# Redesigning a Minibinder Against the Bacterial Protein RimP

The target is ribosome maturation factor RimP, a bacterial protein that helps assemble the small ribosomal subunit. The binder is a minibinder of 64 residues. Every structure and every effect on binding described here was predicted by computer; none was measured in an experiment.

Target sequence: MALPPELERIVLDVIKERGCRLYHAELKGNRLEVYIEKQGGASVGDCEAVSRNLSLNLKTARDEWRDIMLDISTPGIERRLYSTEHYRSALGQNVEIRGKGKEEMFEGSLKEVDEDGILIESHTGVGRRISYNEILSAQVKLTTEELFKRR

Starting binder sequence: MPEEVILKIRVGGREYEVPVLAESYEEALKKIREIAEEAKKLNIEFTIAFRFEGQEIVHHFPPR

Predicted structure:
Amino acid sequence: MALPPELERIVLDVIKERGCRLYHAELKGNRLEVYIEKQGGASVGDCEAVSRNLSLNLKTARDEWRDIMLDISTPGIERRLYSTEHYRSALGQNVEIRGKGKEEMFEGSLKEVDEDGILIESHTGVGRRISYNEILSAQVKLTTEELFKRR
Amino acid sequence: MPEEVILKIRVGGREYEVPVLAESYEEALKKIREIAEEAKKLNIEFTIAFRFEGQEIVHHFPPR
């Protein structure tokens, strides 16, 4: 869900002042989820500073945001993918796609990223083209081999 | 009022909770910062959760 413009501006300003950049932000009811990145990795101190400054700014901006729950986190290696840019960053990686159909799940290597959707290839070599409109959520899911290699 | 900060660490599929009680938010973060930085060096998943001036705050650091 997209943020109200004023909330988005506040989030972006706070993150920029800390020298971080926004990976994704989402307002789910009274929970503001903000995923941040920083060259070399965002630290505990970065997330703390962002949450403190964001809390102060939100409390003075609007009464409805005084008690908002703040989730300031990092995306990690098995990150969720929210934009075409995120999908492109995951080219060649194994991904898990949760479809909008009941219990619909697809997994495979991300082969192509287009303006309208993606192409994944299963471990058996079967290609599947999935429209962004069919995707409920997407996530990098490293295979056992990929996890083993990173050791 | 004392502040409670919870550090959750996930290792090998098991989750461990380390509650820290402190006189202030900053004192609580000081107490757990060293543990959190060691977990980060070891690439161990951890979560910090607390309340600050009536507001719930969470930080989640998945493996990199």
């Amino acid at each position: 869900m997209a943020l109200p413009p004023e909330l988005e501006r506040i989030v972006l300003d706070v993150i920029k002042e800390r020298g971080c950049r926004l990976y994704h932000a989402e307002l789910k009811g009274n929970r503001l989820e903000v995923y941040i990145e920083k060259q070399g990795g965002a630290s505990v101190g970065d997330c703390e500073a962002v949450s403190r400054n964001l809390s102060l700014n939100l409390k003075t901006a609007r009464d409805e945001w005084r008690d908002i729950m703040l989730d300031i986190s990092t995306p990690g290696i098995e990150r969720r993918l929210y934009s075409t840019e995120h999908y492109r960053s995951a080219l060649g990686q194994n991904v898990e796609i949760r479809g909008k159909g009941k219990e619909e799940m697809f997994e495979g290597s991300l082969k192509e990223v287009d303006e309208d959707g993606i192409l994944i290839e299963s471990h058996t070599g079967v290609g599947r083209r999935i429209s962004y409109n069919e995707i409920l959520s997407a996530q990098v899911k490293l295979t056992t081999e990929e996890l083993f290699k990173r050791r | 009022m004392p502040e409670e900060v919870i550090l959750k660490i996930r290792v090998g599929g098991r989750e461990y909770e380390v509650p820290v009680l402190a006189e202030s938010y900053e004192e609580a973060l000081k107490k757990i910062r060293e543990i959190a930085e060691e977990a980060k060096k070891l690439n161990i998943e951890f979560t910090i959760a607390f309340r600050f001036e009536g507001q719930e705050i969470v930080h989640h650091f998945p493996p990199r």

The site on the target combined a helical stretch from Val44 to Lys59 with a strand from Met69 to Thr74, bordered by loops at Gly40 to Ser43 and Pro75 to Ile77. It was chemically mixed: Arg52 and Lys59 carried positive charge, Glu48 negative charge, and Val44, Leu70 and Ile72 offered greasy surface.

The starting binder met this site with its first helix and its last two strands. Its strand 4 paired, backbone to backbone, with the target's strand at Leu70, Ile72 and Thr74. Binder Glu26 and Glu53 formed salt bridges with target Arg52 and Lys59. Below, each variant is compared with the reference, meaning the best design up to that point.

## Glutamate 34 to alanine, phenylalanine 52 to tyrosine

The first variant changed Glu34 on the binder's helix 1 and Phe52 on strand 3. Together, the changes were computed to be strongly unfavorable, so the starting design remained the reference. Glu34 had no steady contact with the target, and Phe52 only grazed Arg52, Ser55 and Lys59. The variant had no reliable predicted placement, and the earlier contacts do not explain why.

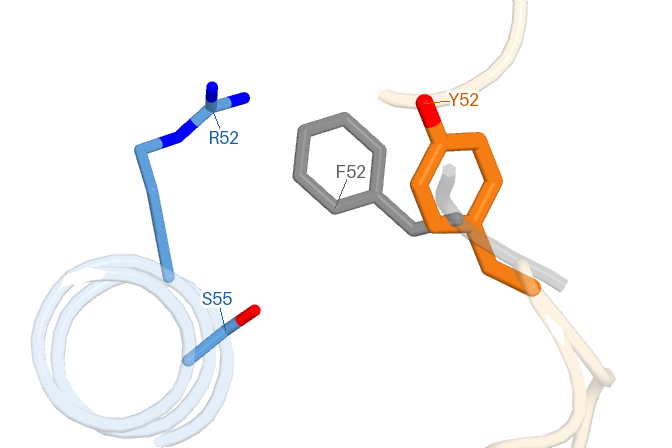
Phenylalanine 52 to tyrosine near target Arg52 and Ser55, modelled on the earlier design's pose, with the old side chain gray, the new one orange and the target's residues blue. Throughout, dashed lines are the polar contacts of just the one model drawn; the discussion ignores those that don't recur across predictions.

## Glutamate 26 to lysine, alanine 36 to glycine

Both changes lay on helix 1 of the binder. This variant was expected to reduce affinity sharply, and the reference stood. Glu26 had formed a salt bridge with target Arg52, while Ala36 made only light contact with Val44. Lysine probably repelled Arg52, since both are positively charged, but the glycine change could also have contributed. The model gave no dependable pose.

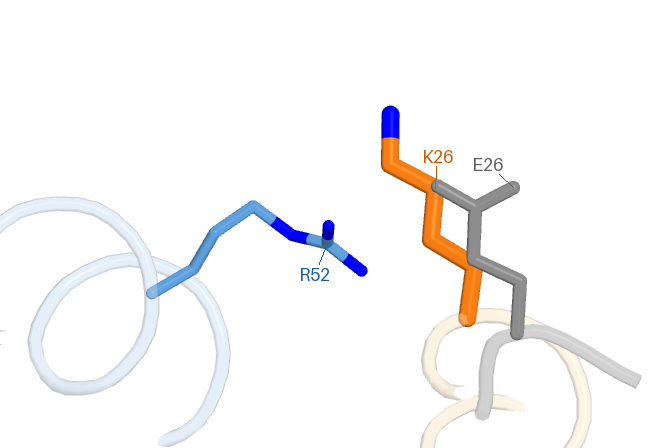
Glutamate 26 to lysine near target Arg52, modelled on the earlier design's pose.

## Leucine 29 to methionine, proline 62 to lysine

Here one change fell on helix 1 and the other in the loop after strand 4. The pair was computed to be favorable, and the variant became the new reference. Met29 touched target Glu48 more lightly than leucine had. Lys62 exchanged proline's packing on Thr74 and Gly76 for loose contact with Pro75, Gly76 and Glu78. Elsewhere, binder Arg33 and Ala36 now packed on Val44. These contacts do not clearly account for the gain, nor show which change produced it.

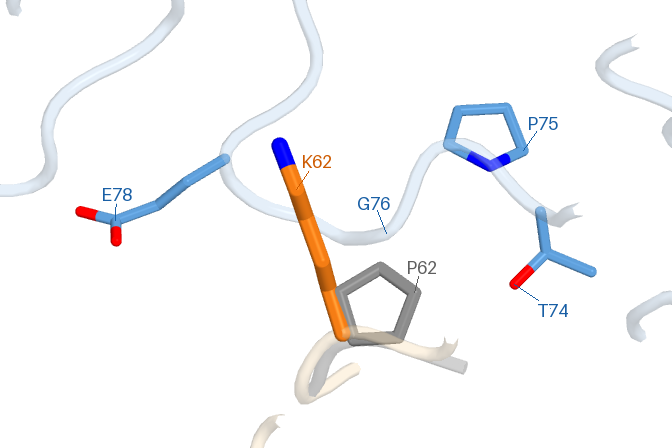
Proline 62 to lysine beside target Thr74, Pro75, Gly76 and Glu78.

## Isoleucine 57 to threonine, histidine 59 to leucine

These two strand 4 positions were changed together, and the result was expected to reduce affinity; the reference was kept. Ile57 had packed on target Ser51 and Leu70, which threonine only brushed. His59 had packed on Cys47 and Ile72 and hydrogen-bonded to the backbone of Ile72. Leu59 packed on Val44, Cys47 and Glu48 but lost that bond. Threonine, smaller and more polar, probably suited greasy Leu70 less well, though leucine may share the blame.

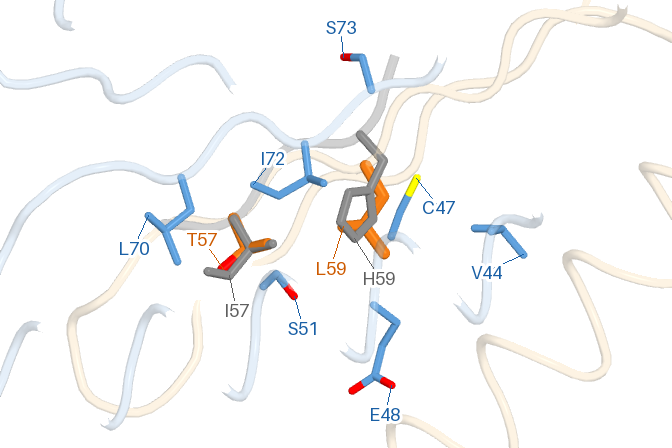
Histidine 59 to leucine and isoleucine 57 to threonine among target Val44, Cys47, Glu48, Ser51, Leu70, Ile72 and Ser73.

## Proline 2 to leucine, histidine 59 to leucine

Leucine was tried again at 59, now alongside a change in the loop at the start of the binder. Once more the variant was computed to be unfavorable, and the reference did not change. Residue 2 had no steady target contact before or after. Leu59 still packed on Cys47, Glu48 and Ile72, but without histidine's hydrogen bond. The aromatic ring, which leucine lacks, may have mattered here.

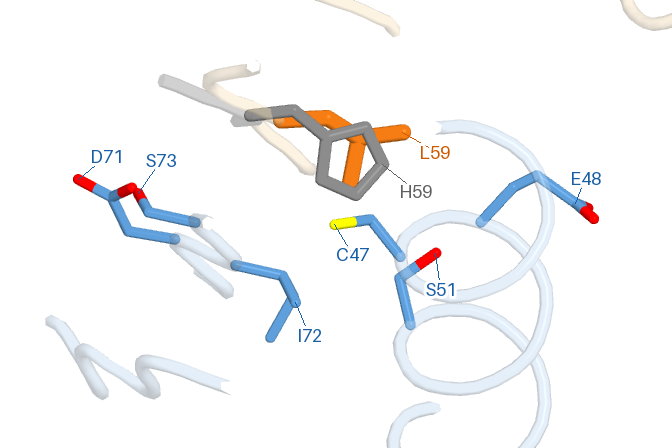
Histidine 59 to leucine beside target Cys47, Glu48, Ser51, Asp71, Ile72 and Ser73.

## Histidine 60 to serine, proline 63 to serine

This variant placed serine at the end of strand 4 and in the loop beyond it. It was expected to reduce affinity greatly, leaving the reference in place. In the reference, the backbone of His60 hydrogen-bonded to target Ser73, and Pro63 paired with Ile77 through backbone atoms. The variant lacked a trustworthy pose. Because the lost contacts ran through the backbone, they do not say why new side chains were so costly.

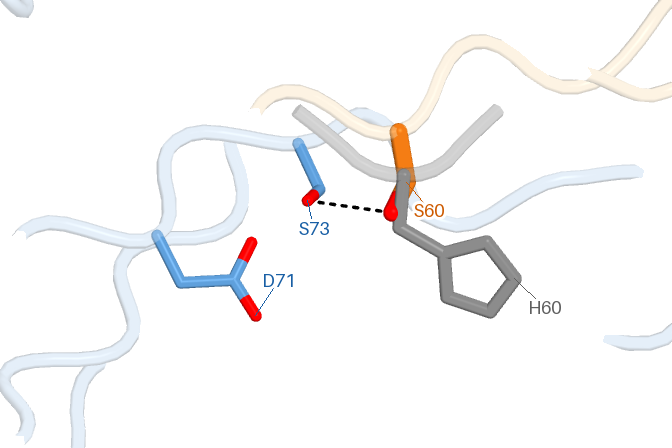
Histidine 60 to serine near target Asp71 and Ser73.

## Glutamate 53 to aspartate, glutamate 56 to aspartate

Two glutamates, one in the loop before strand 4 and one on that strand, were each shortened. The combination was computed to be highly unfavorable, so the reference was unchanged. Glu53 had bridged to Lys59 and also bonded to it through its backbone; Glu56 packed on Met69 and paired with Leu70 by backbone. Aspartate keeps the charge but is shorter, and may have reached Lys59 poorly. No confident model emerged to test that idea.

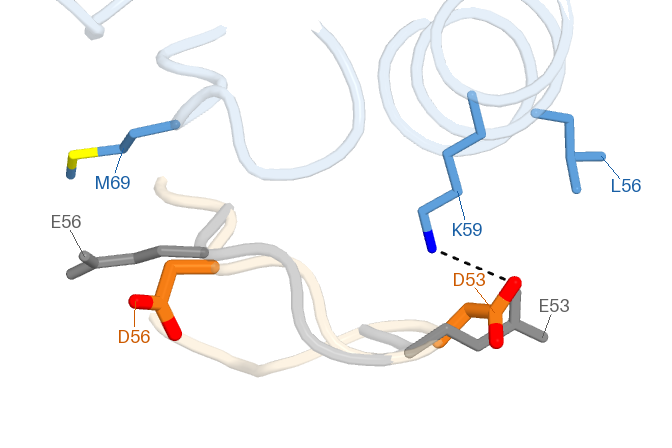
Glutamate 56 to aspartate and glutamate 53 to aspartate near target Leu56, Lys59 and Met69.

## Lysine 40 to glutamine, glutamate 56 to glutamine

One glutamine went onto helix 1 and the other onto strand 4. The variant was expected to enhance affinity and became the new reference. Lys40 had only grazed Ala42 and Val44, whereas Gln40 hydrogen-bonded to the backbone of Ala42. Gln56 kept the contacts of Glu56 with Met69 and Leu70. Binder His59 also gained hydrogen bonds to Ser51 and to the backbone of Cys47. The new bond at 40 is one plausible source of the gain, but the two changes were not separated.

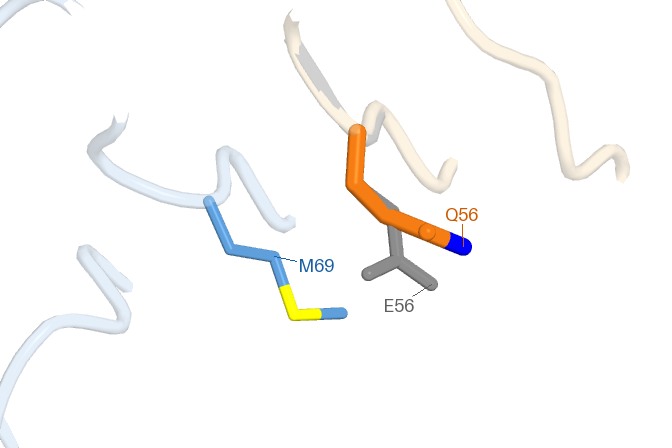
Glutamate 56 to glutamine beside target Met69.

## Methionine 29 to alanine, glutamate 53 to arginine

This variant trimmed a helix 1 side chain and reversed the charge at 53. It was computed to be severely unfavorable, and the reference held. Met29 had packed on Glu48, and Glu53 had formed its salt bridge with Lys59. Arginine would set positive charge against positive, a likely source of trouble, although the loss of methionine may have added to it. The predicted pose was unreliable.

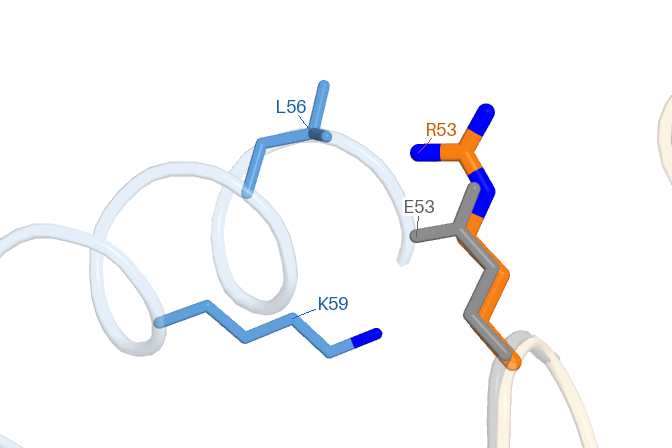
Glutamate 53 to arginine near target Leu56 and Lys59.

## Glutamine 56 to tryptophan, histidine 59 to tyrosine

Two aromatic residues were placed on strand 4. Predicted affinity was essentially unchanged, so the reference was retained. Trp56 preserved the packing on Met69 and the backbone pairing with Leu70. Tyr59 packed on Cys47 and Glu48 but gave up histidine's hydrogen bonds to Ser51 and the Cys47 backbone. Its ring may have made up for those bonds, unless tryptophan masked a small loss.

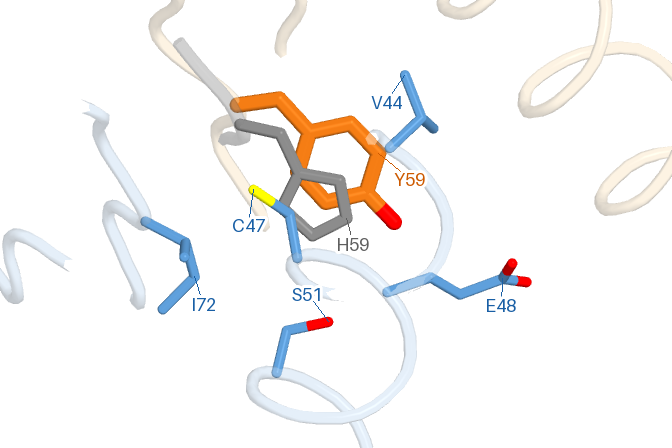
Histidine 59 to tyrosine among target Val44, Cys47, Glu48, Ser51 and Ile72.

## Glutamate 53 to alanine, proline 63 to glycine

Both changes fell in loops, on either side of strand 4. The outcome was expected to be a large reduction in affinity, and the reference stayed. Ala53 lost the salt bridge and backbone bond to Lys59, keeping only light contact with Ser55, Leu56 and Lys59. Gly63 lost its backbone pairing with Ile77. Alanine has no charge to offer Lys59, a likely part of the cost, with glycine possibly adding more.

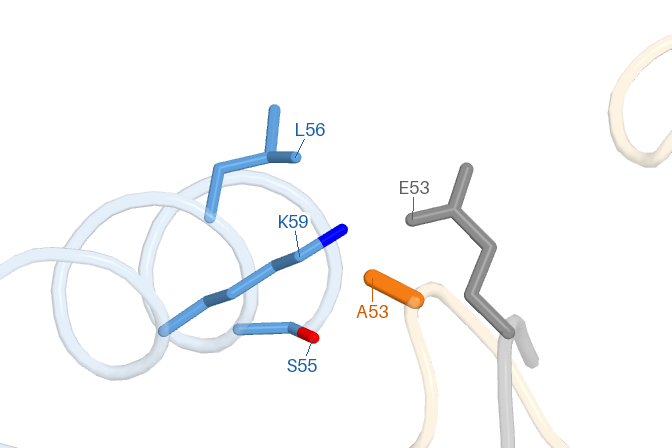
Glutamate 53 to alanine beside target Ser55, Leu56 and Lys59.

## Glutamine 55 to leucine, lysine 62 to glutamate

The next variant altered the start of strand 4 and the loop after it. Computed to be strongly unfavorable, it left the reference as it was. Gln55 had hydrogen-bonded to Ser55 and the Ile68 backbone while packing on Lys59 and Leu70; Leu55 packed on Ser55 and Asp67 instead. Glu62 only skimmed Gly76 and Glu78, and the whole binder shifted. Leucine's side chain cannot hydrogen-bond, which probably hurt, but the glutamate's share is unknown.

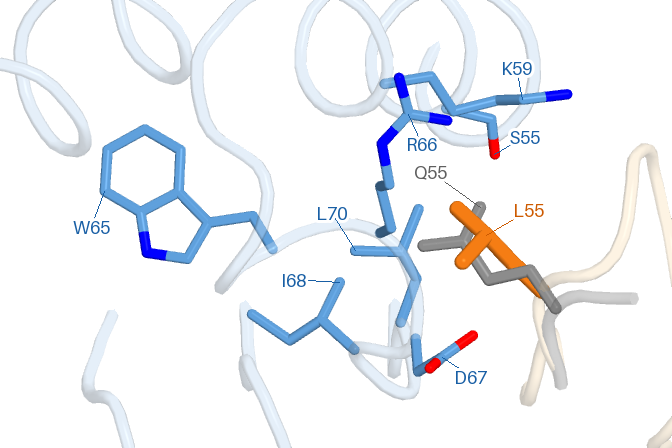
Glutamine 55 to leucine near target Ser55, Lys59, Trp65, Arg66, Asp67, Ile68 and Leu70.

## Arginine 33 to lysine, glutamine 56 to leucine

A helix 1 change was joined here to another substitution at 56. The variant was expected to reduce affinity by a wide margin, and the reference persisted. Arg33 had formed a salt bridge with Glu48; Lys33, though also positive, merely touched Val44 and Gly45. Leu56 kept the contacts with Met69 and Leu70. The lost salt bridge is the clearer suspect, but leucine cannot be cleared.

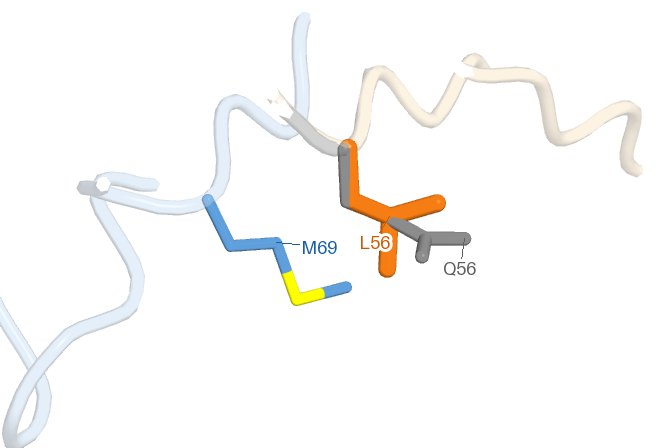
Glutamine 56 to leucine beside target Met69.

## Glutamate 26 to phenylalanine, isoleucine 57 to lysine

This pair removed a charge from helix 1 and added one to strand 4. It was computed to be very unfavorable, with no change of reference. Glu26 had bridged to Arg52, and Ile57 had packed on Leu70. Phenylalanine cannot form a salt bridge, and a charged lysine is a poor match for leucine; either could have contributed. The model found no steady arrangement.

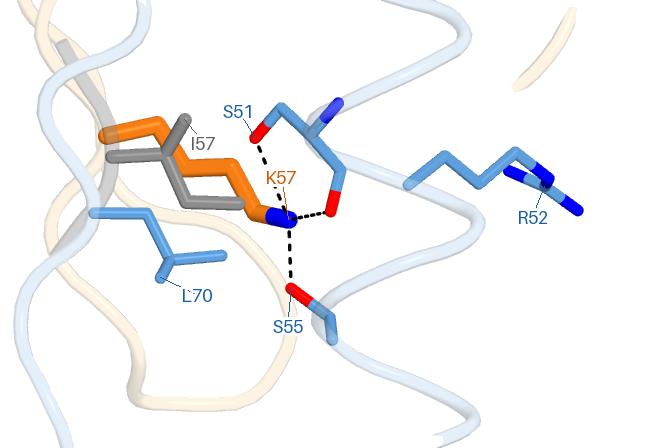
Isoleucine 57 to lysine near target Ser51, Arg52, Ser55 and Leu70.

## Proline 19 to arginine

This single change lay on strand 2 of the binder. It was expected to enhance affinity, and the variant became the new reference. Neither proline nor arginine made steady contact with the target, so the contacts offer no explanation.

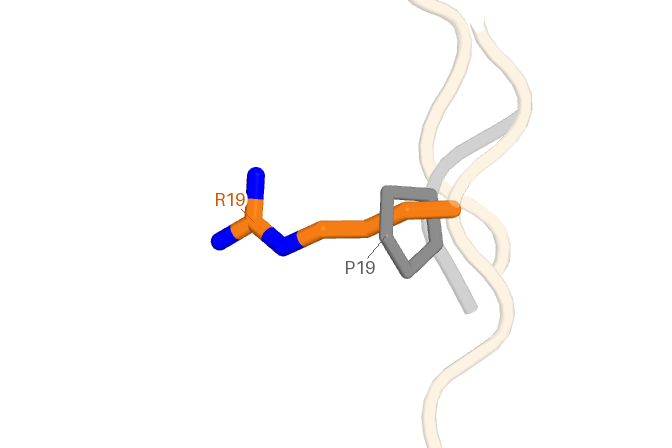
Proline 19 to arginine, with no target residue close enough to be drawn.

## Histidine 59 to phenylalanine

Position 59 was now changed alone. The variant was computed to be neither favorable nor unfavorable, and the reference remained. Phe59 kept histidine's packing on Cys47, Glu48, Ser51 and Ile72 but lost the hydrogen bonds to Ser51 and the Cys47 backbone. An aromatic ring of similar shape seems to have been enough to offset them.

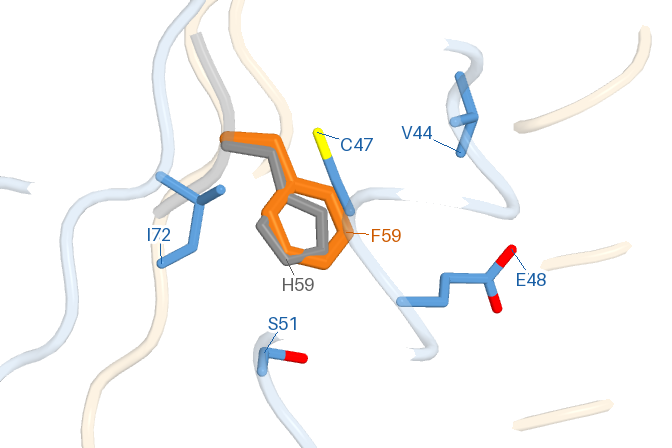
Histidine 59 to phenylalanine among target Val44, Cys47, Glu48, Ser51 and Ile72.

## Phenylalanine 50 to tyrosine, lysine 62 to alanine

One change sat on strand 3 and the other in the loop after strand 4. Predicted affinity barely moved, and the reference was kept. Tyr50 gained a hydrogen bond to Ser51, which phenylalanine had only grazed. Ala62 lost lysine's packing on Pro75 and its backbone bond to Thr74, keeping light contacts. The new bond may have balanced those losses.

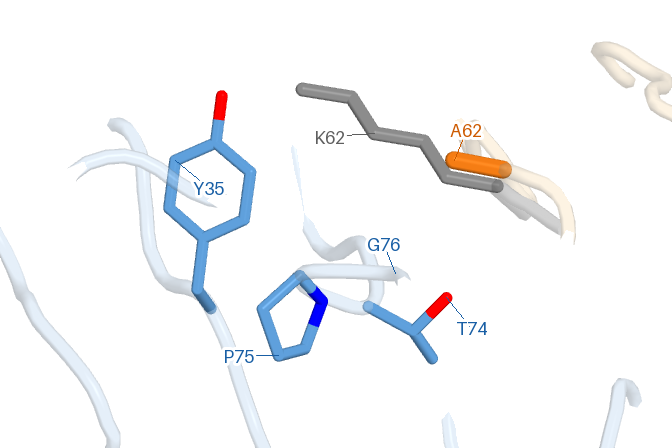
Lysine 62 to alanine near target Tyr35, Thr74, Pro75 and Gly76.

## The resulting design

The best design carried five changes: proline 19 to arginine, leucine 29 to methionine, lysine 40 to glutamine, glutamate 56 to glutamine and proline 62 to lysine. It was computed to be far more favorable than the start.

Final binder sequence: MPEEVILKIRVGGREYEVRVLAESYEEAMKKIREIAEEAQKLNIEFTIAFRFEGQQIVHHFKPR

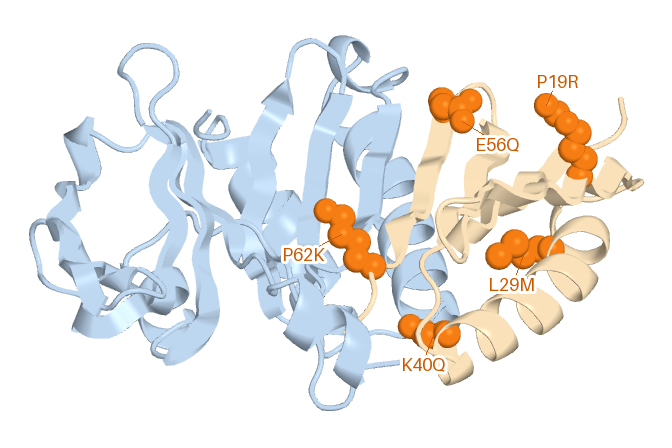
The whole final complex, with the target pale blue, the binder pale orange and the side chains that differ from the start shown as orange spheres.

## What this target wants from a binder

The predictions favor a strand that pairs with the target's Leu70 to Thr74, flanked by well-placed charges. At binder 53, they favor glutamate facing Lys59: aspartate, arginine and alanine all appeared in much weaker variants, though never alone. Glutamate at 26, near Arg52, and arginine at 33, facing Glu48, are favored with similar caution, and the Glu26 bridge was not among the final design's main contacts.

Position 59 favors an aromatic side chain over leucine; phenylalanine, tested alone, matched histidine. Position 57 favors greasy isoleucine over threonine or lysine, and 55 favors glutamine, which can hydrogen-bond, over leucine. All of these alternatives came with companion changes.

Glutamine looks suitable at 40 and 56. At 56 tryptophan was tolerated, while aspartate and leucine appeared only in failing pairs. At 62, lysine and alanine were both acceptable, but glutamate, near Glu78, is best avoided. Proline is the cautious choice at 63. The benefit of arginine at 19 is predicted but unexplained, a reminder that visible contacts do not tell the whole story.